# Reviewing a minibinder against the selenium metabolism protein YedF

The target is the selenium metabolism protein YedF from Bacteria; the sequence may be one domain of it.

Target sequence: MGGTVVVMHAAELGRGDEVLGAKLAGSFLRTLAAVEPKPEAIVFYNAAVKLLAPESAALEALRQLEDAGVELLACVTCLEHFELTERLALGEVSNMRDIVQRLNAAAKVLTV

Starting minibinder: GVSAADIRRFIRKVLRYLRSAEDPEGRRIVRINMRRLLRTASPAGRRIFERAFPYRGFDDFLRAVARGEVDEEPSFRALEAGLRRLLAEVEAQ

Every structure here is a computer model, and candidates are ranked by predicted interface scores, not by measured affinities.

## Helix 1 and the start of helix 2

The first candidate carried Lys13Ala/Arg19Gly, both in the binder's helix 1, and scored below the starting design, which stayed as the template. Lys13 had only brushed target Glu66, and Arg19 had made no steady contact; neither replacement made one either. Nearby, binder Arg12 picked up salt bridges with target Glu71 and Glu92, while Arg16 lost its packing against Glu71 and Tyr17 its packing against Glu92. Removing two positive charges near an acidic part of the target may have hurt, though the pair cannot say which loss mattered.

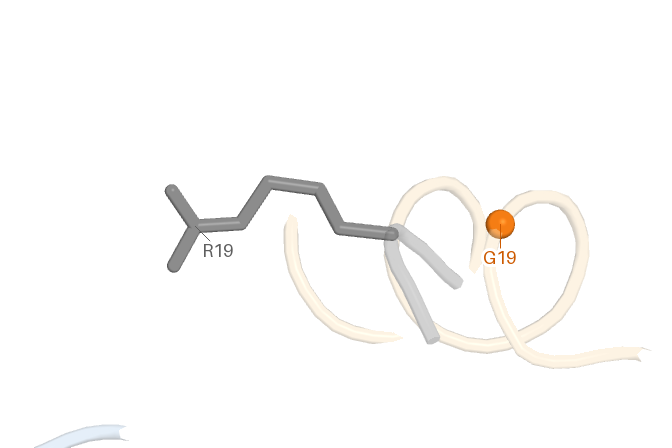
Close-up of Arg19Gly, with the old binder laid onto the new pose, the old side chain in gray and the new one in orange; target residues would be blue, but none is close enough to be drawn. Only one of the repeated predictions is pictured each time, with dashes for its possible hydrogen bonds; the description keeps to bonds found in a majority of the models.

Next came Ser20Leu/Ile29Val, one mutation near the end of helix 1 and one in helix 2. This candidate scored above the template and replaced it. Ser20 had touched nothing steadily, whereas Leu20 lay against target Asp98. Ile29 had rested on target Val76, Val93 and Asn95; the smaller Val29 kept all three and added Ser94. A slightly slimmer nonpolar side chain probably still suits this mostly nonpolar spot, but the two mutations were not tested apart.

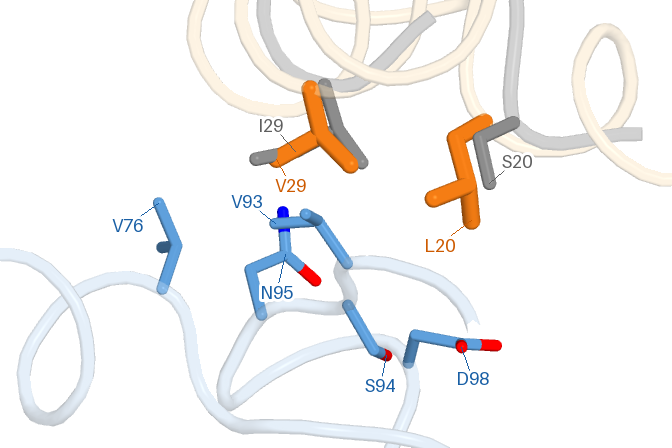
Close-up of Ile29Val and Ser20Leu, with target residues Val76, Val93, Ser94, Asn95 and Asp98.

Gly26Phe, near the start of helix 2, scored below the template, which was kept. The glycine had merely grazed target Asn95. Phe26 reached further and lay against target Arg97 and Asp98, and binder Glu25 also came to rest on Arg97. In exchange, Leu20 lost its contact with Asp98. A bulky aromatic ring beside charged residues probably gained little and seems to have displaced a neighbor that was already in place.

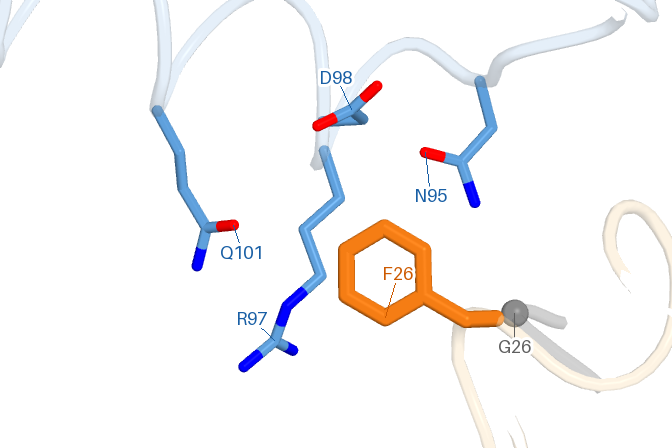
Close-up of Gly26Phe, with target residues Asn95, Arg97, Asp98 and Gln101.

## The middle of helix 2

Ile32Lys/Arg36Gln altered two helix 2 positions and scored far below the template, so neither mutation was carried forward. In the template, Ile32 sat against target Thr85 and Val93, while the Arg36 side chain hydrogen-bonded to the backbone of Gly91 and packed on Leu88. The new complex was modelled too uncertainly for its contacts to be read. Placing a charged lysine where a nonpolar side chain had met Val93 is a likely problem, but the loss of Arg36 could have contributed just as well.

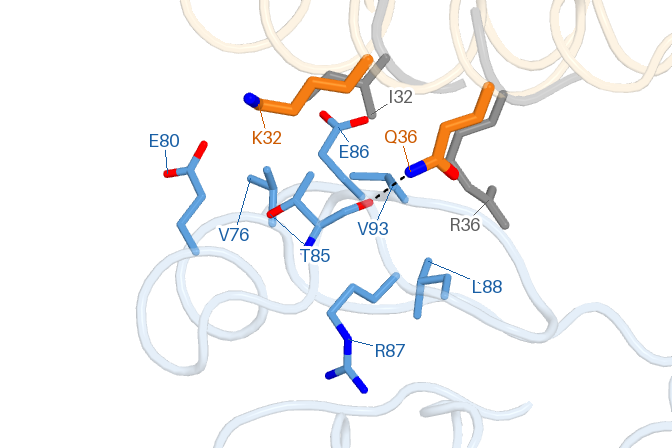
Close-up of Arg36Gln and Ile32Lys, with target residues Val76, Glu80, Thr85, Glu86, Arg87, Leu88 and Val93.

Asn33Phe, one residue along from Ile32, also fell far below the template, which stood unchanged. Asn33 had packed on target Val93 and used its side chain to hydrogen-bond to that residue's backbone. With phenylalanine the model gave no trustworthy placement, so no replacement contact can be described. Phenylalanine's side chain is larger and cannot form that hydrogen bond, which is a reasonable explanation for the size of the drop.

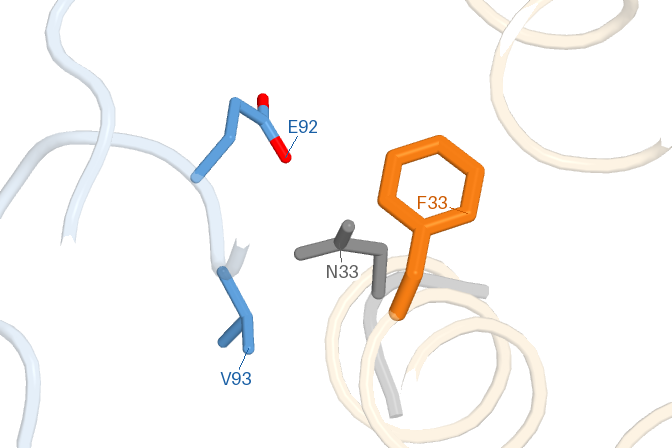
Close-up of Asn33Phe, with target residues Glu92 and Val93.

## Helix 4 and the contacts around target Glu92

Leu62Lys, in the binder's helix 4, scored above the template and became the new one. Neither the leucine nor the lysine steadily touched the target. The changes appeared in helix 1: Lys13 now packed on target Glu92 and formed a salt bridge with it, and Arg16 gained packing on Leu73 while giving up its salt bridge with Glu71. Since residue 62 made no contact of its own, the contacts do not show how the mutation produced the gain.

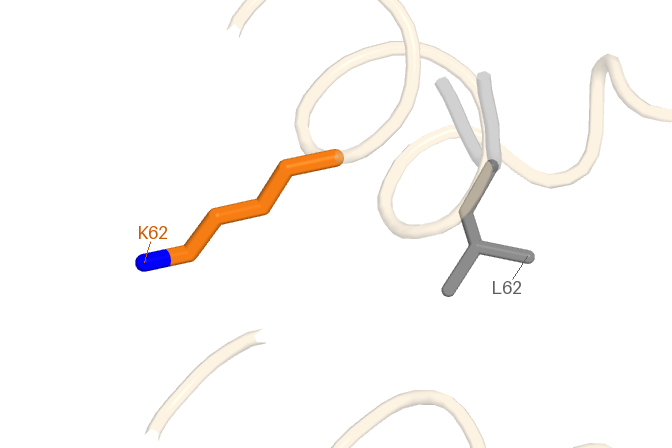
Close-up of Leu62Lys, with the old binder laid onto the new pose; no target residue is close enough to be drawn.

Asn33Gln returned to helix 2 with a gentler change, yet scored far below the template and was dropped. The glutamine side chain still hydrogen-bonded to the backbone of target Val93, but it packed on Glu92 where asparagine had packed on Val93. Binder Arg16 also lost its packing on Leu73 and its own side-chain hydrogen bond to the Val93 backbone. Because glutamine keeps the same amide group, its extra length is the likeliest culprit.

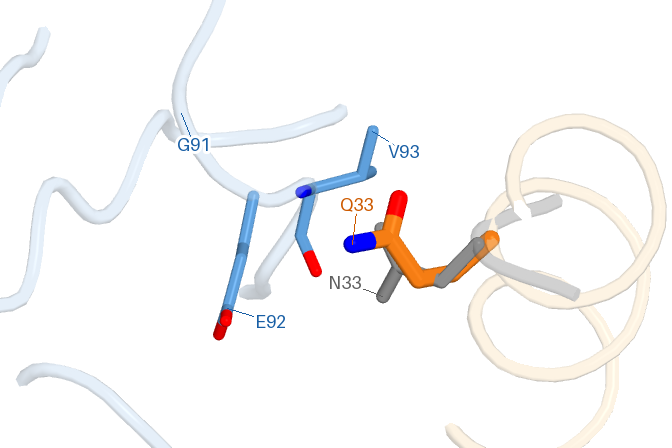
Close-up of Asn33Gln, with target residues Gly91, Glu92 and Val93.

Lys13His, in helix 1, likewise ended far below the template, and lysine was retained. Histidine still packed on target Glu92 and hydrogen-bonded to it, but the salt bridge was gone. Arg16 moved back to target Glu71, losing Leu73 and the Val93 backbone, and Arg36 lost its hydrogen bond to the backbone of Leu88. Histidine is usually mostly uncharged at neutral pH, so it was probably a weaker partner for the acidic Glu92 than lysine.

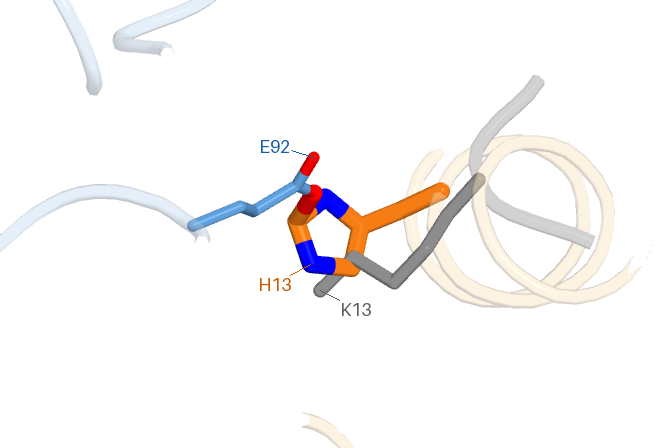
Close-up of Lys13His, with target residue Glu92.

## Helix 2 again, with a change in helix 1

Ile32Tyr/Arg35Tyr put two tyrosines into helix 2 and scored far below the template, which did not change. Ile32 had rested against target Thr85 and Val93, and Arg35 had formed a salt bridge with Glu86. The model of the new complex was not confident enough to show what the tyrosines did. Tyrosine is bulkier than isoleucine and lacks arginine's charge, so either substitution could plausibly have caused the fall.

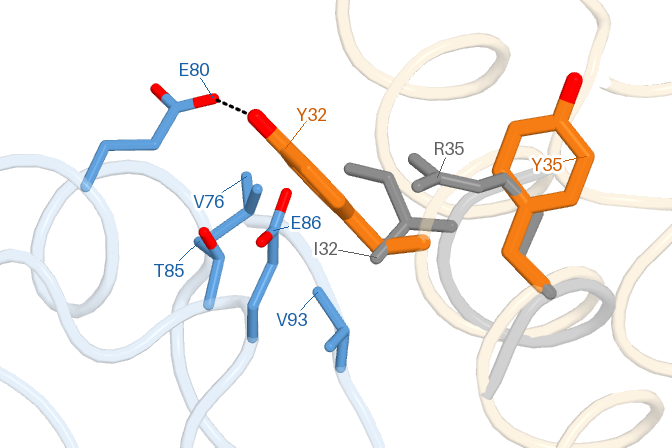
Close-up of Ile32Tyr and Arg35Tyr, with target residues Val76, Glu80, Thr85, Glu86 and Val93.

Leu18Ile/Leu37Ala paired a helix 1 mutation with one in helix 2. The candidate scored above the template and took its place. None of the four side chains, old or new, held a steady contact with the target. Elsewhere, binder Arg9 came to pack on target Gly69, and Asn33 gained a hydrogen bond to Glu92. Those contacts accompanied the improvement, but they do not reveal how it arose or which mutation was responsible.

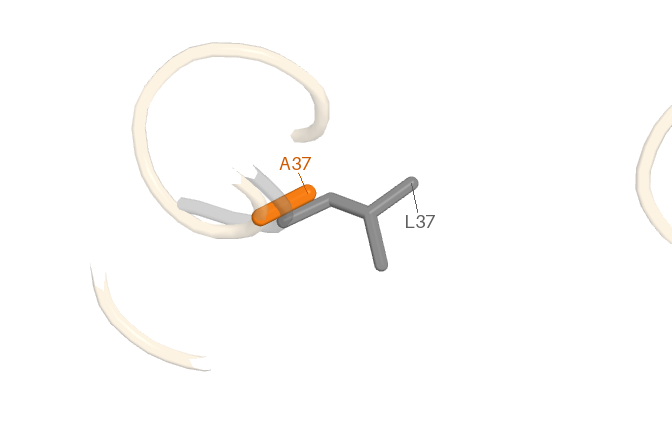
Close-up of Leu37Ala; no target residue is close enough to be drawn.

## The ends of helix 2 and the Glu92 contact

Arg39Lys, further along helix 2, scored level with the template, and arginine was kept. Arg39 had formed a salt bridge with target Glu86; Lys39 carried the same positive charge but made no steady contact. The lost salt bridge therefore seems to have counted for little, perhaps because binder Arg35 also paired with Glu86.

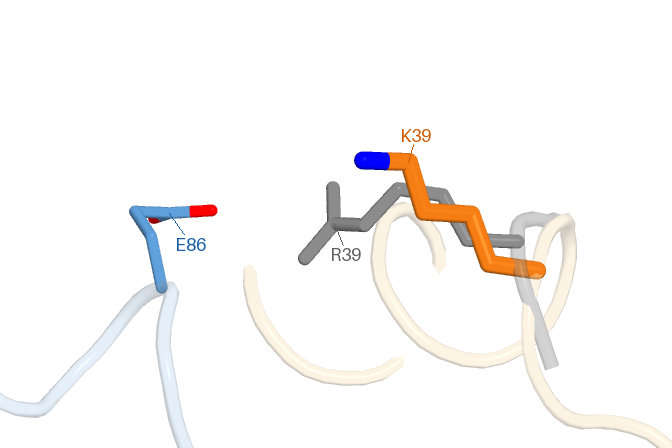
Close-up of Arg39Lys, with target residue Glu86.

Glu25Ile, at the opposite end of helix 2, scored below the template and was not carried forward. Glu25 had only skimmed target Asn95, while Ile25 packed firmly on it. That new contact came as Val29 lost its own packing on the same asparagine. A nonpolar side chain set against a polar one probably offered little, so more contact at residue 25 did not mean a better predicted interface.

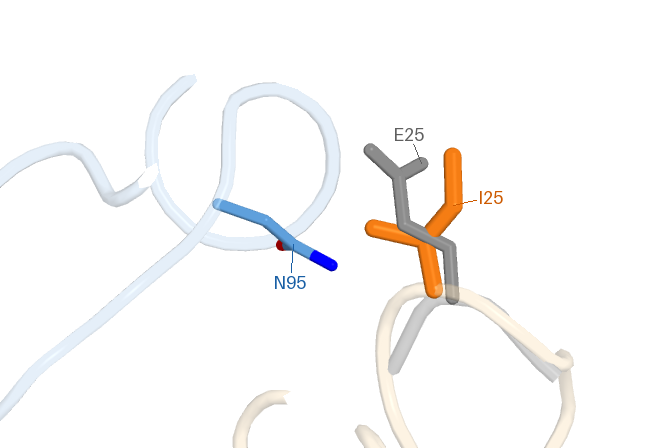
Close-up of Glu25Ile, with target residue Asn95.

Arg9Thr/Asn33Asp combined a helix 1 mutation with one in helix 2 and scored below the template, which remained in use. Thr9 lost the packing that Arg9 had made on target Gly69. Asp33 still packed on Glu92 and Val93, and its side chain kept the hydrogen bond to the Val93 backbone, but the hydrogen bond to Glu92 gave way to two negative charges lying close together. Binder Tyr17 lost its hydrogen bond to Glu92 as well. Charge repulsion is a plausible part of the decline, though the loss of Arg9 cannot be separated from it.

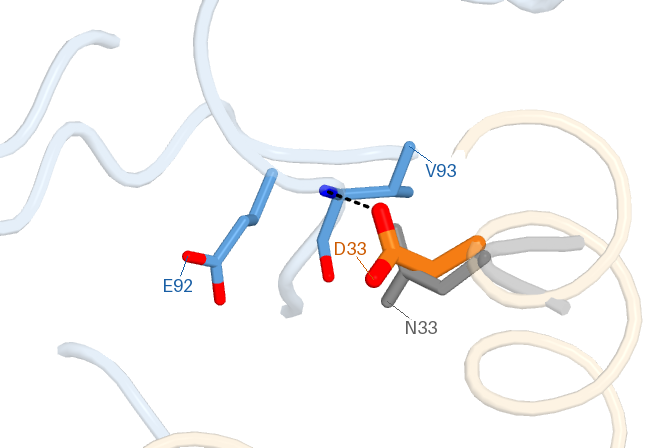
Close-up of Asn33Asp, with target residues Glu92 and Val93.

## Charged side chains and their partners

Arg16Phe, in helix 1, scored below the template, so arginine stayed. Arg16 had been a hub: it formed salt bridges with target Glu71, Glu92 and Asp98, packed on Leu73 and Asp98, and hydrogen-bonded through its side chain to the Val93 backbone. Phe16 kept plenty of surface contact, lying against Leu73, Glu92, Ser94 and Asp98, but it could form none of those salt bridges. The missing positive charge among acidic residues is the probable reason for the lower score.

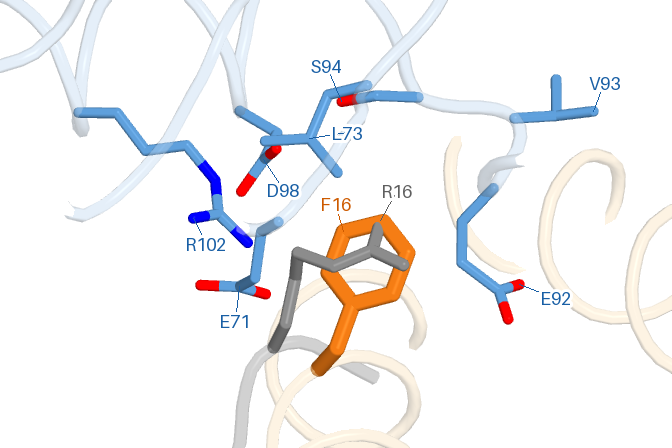
Close-up of Arg16Phe, with target residues Glu71, Leu73, Glu92, Val93, Ser94, Asp98 and Arg102.

Arg19Gln/Asp23Glu changed the end of helix 1 and the loop after it, and this candidate too scored below the template, which was left as it was. Arg19 had formed a salt bridge with target Asp98, despite lying near the like-charged Arg102; Gln19 only skimmed Arg97. Asp23 had formed a salt bridge with Arg97, whereas Glu23 packed on that arginine without one. The loss of these charge pairings probably contributed, but the two mutations were not separated.

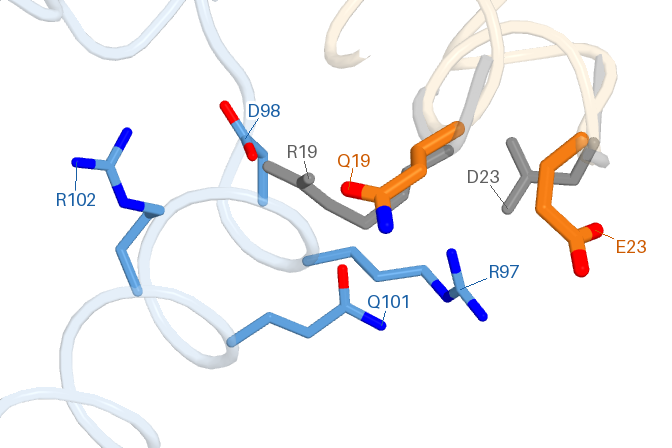
Close-up of Arg19Gln and Asp23Glu, with target residues Arg97, Asp98, Gln101 and Arg102.

Arg39His revisited the far part of helix 2 and matched the template's score, so nothing was carried forward. As with lysine, the salt bridge to target Glu86 disappeared and no steady contact replaced it. The result again suggests that this pairing adds little to the predicted interface.

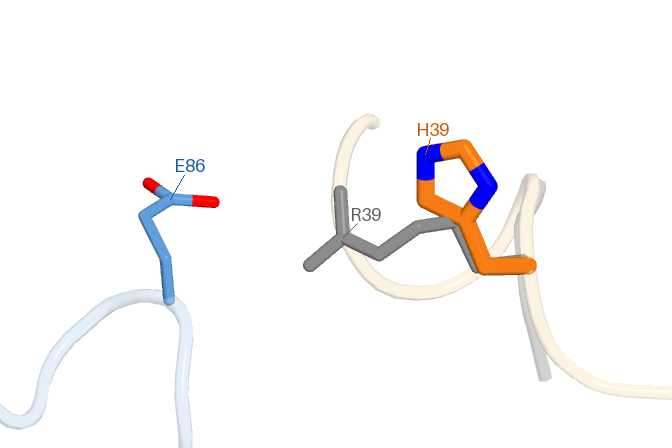
Close-up of Arg39His, with target residue Glu86.

Arg16Val scored below the template, which was retained. Valine packed on target Leu73 and Glu92 but had no charge to offer Glu71, Glu92 or Asp98. Other binder residues partly filled in: Arg9 formed a salt bridge with Asp67, and Arg19 formed one with Glu71. Even so, Arg9 lost Gly69, Val29 lost Asn95 and Asn33 lost its hydrogen bond to Glu92. As with phenylalanine, the lost positive charge is the likely cause.

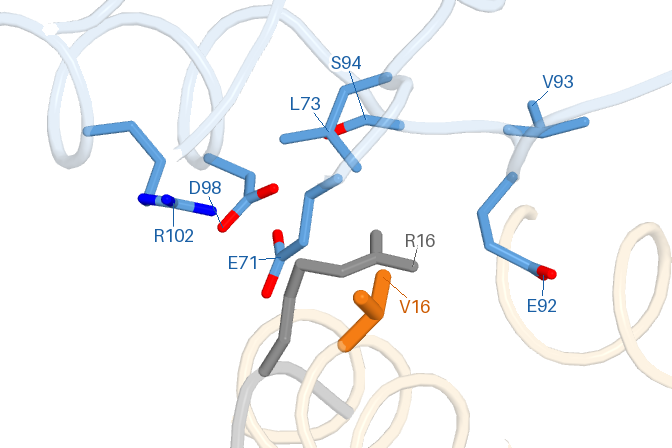
Close-up of Arg16Val, with target residues Glu71, Leu73, Glu92, Val93, Ser94, Asp98 and Arg102.

## The complete interface

The best candidate overall was the template formed by Leu18Ile/Leu37Ala, which also carried Ser20Leu, Ile29Val and Leu62Lys. It scored far above the starting design, and its interface was modelled with confidence.

Final minibinder: GVSAADIRRFIRKVLRYIRLAEDPEGRRVVRINMRRALRTASPAGRRIFERAFPYRGFDDFKRAVARGEVDEEPSFRALEAGLRRLLAEVEAQ

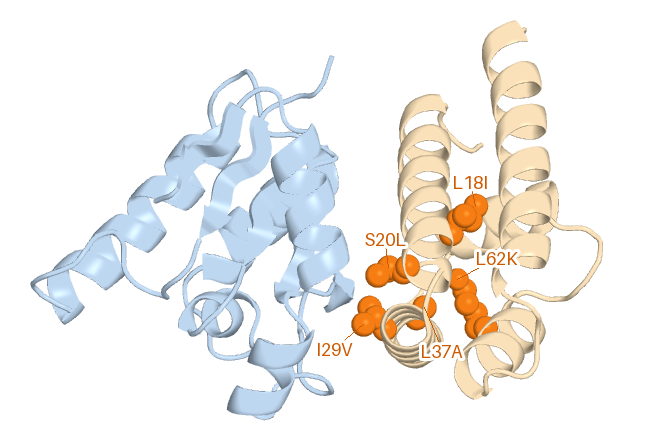
The whole final complex, with the target in pale blue, the binder in pale orange and the side chains that differ from the start shown as orange spheres.

## What this target wants from a binder

The predictions favor a positively charged helix 1 facing the target's acidic residues. Position 16 is the clearest case: arginine meets Glu71, Glu92 and Asp98, and both nonpolar replacements scored lower. Position 13 favors lysine against Glu92, since histidine alone brought a large drop. Arginines at 9 and 19 look useful too, but they were changed only alongside other residues.

In helix 2, the predictions favor asparagine at 33, where it meets Glu92 and the backbone of Val93. Phenylalanine and the longer glutamine each did much worse there; aspartate also lost ground, though in a pair. Position 32 appears to want a modest nonpolar side chain against Thr85 and Val93, and position 29 one that suits Val76 and Val93. Arginines at 35 and 36 remain sensible choices for Glu86 and for the stretch from Leu88 to Gly91. The evidence at 29, 32, 35 and 36 comes from paired mutations, so it is less certain.

Near target Arg97, acidic side chains fit: binder Glu22 and Asp23 both form salt bridges with it in the final model. Large or nonpolar additions at 25 and 26 are best avoided, because the contacts they gained came with lower scores. Position 39 is tolerant, with lysine and histidine both matching arginine, so it is a reasonable place to make changes for other purposes.

Finally, mutations away from the interface deserve attention. Leu62Lys and Leu18Ile/Leu37Ala improved the predictions without touching the target, and the contacts do not explain why.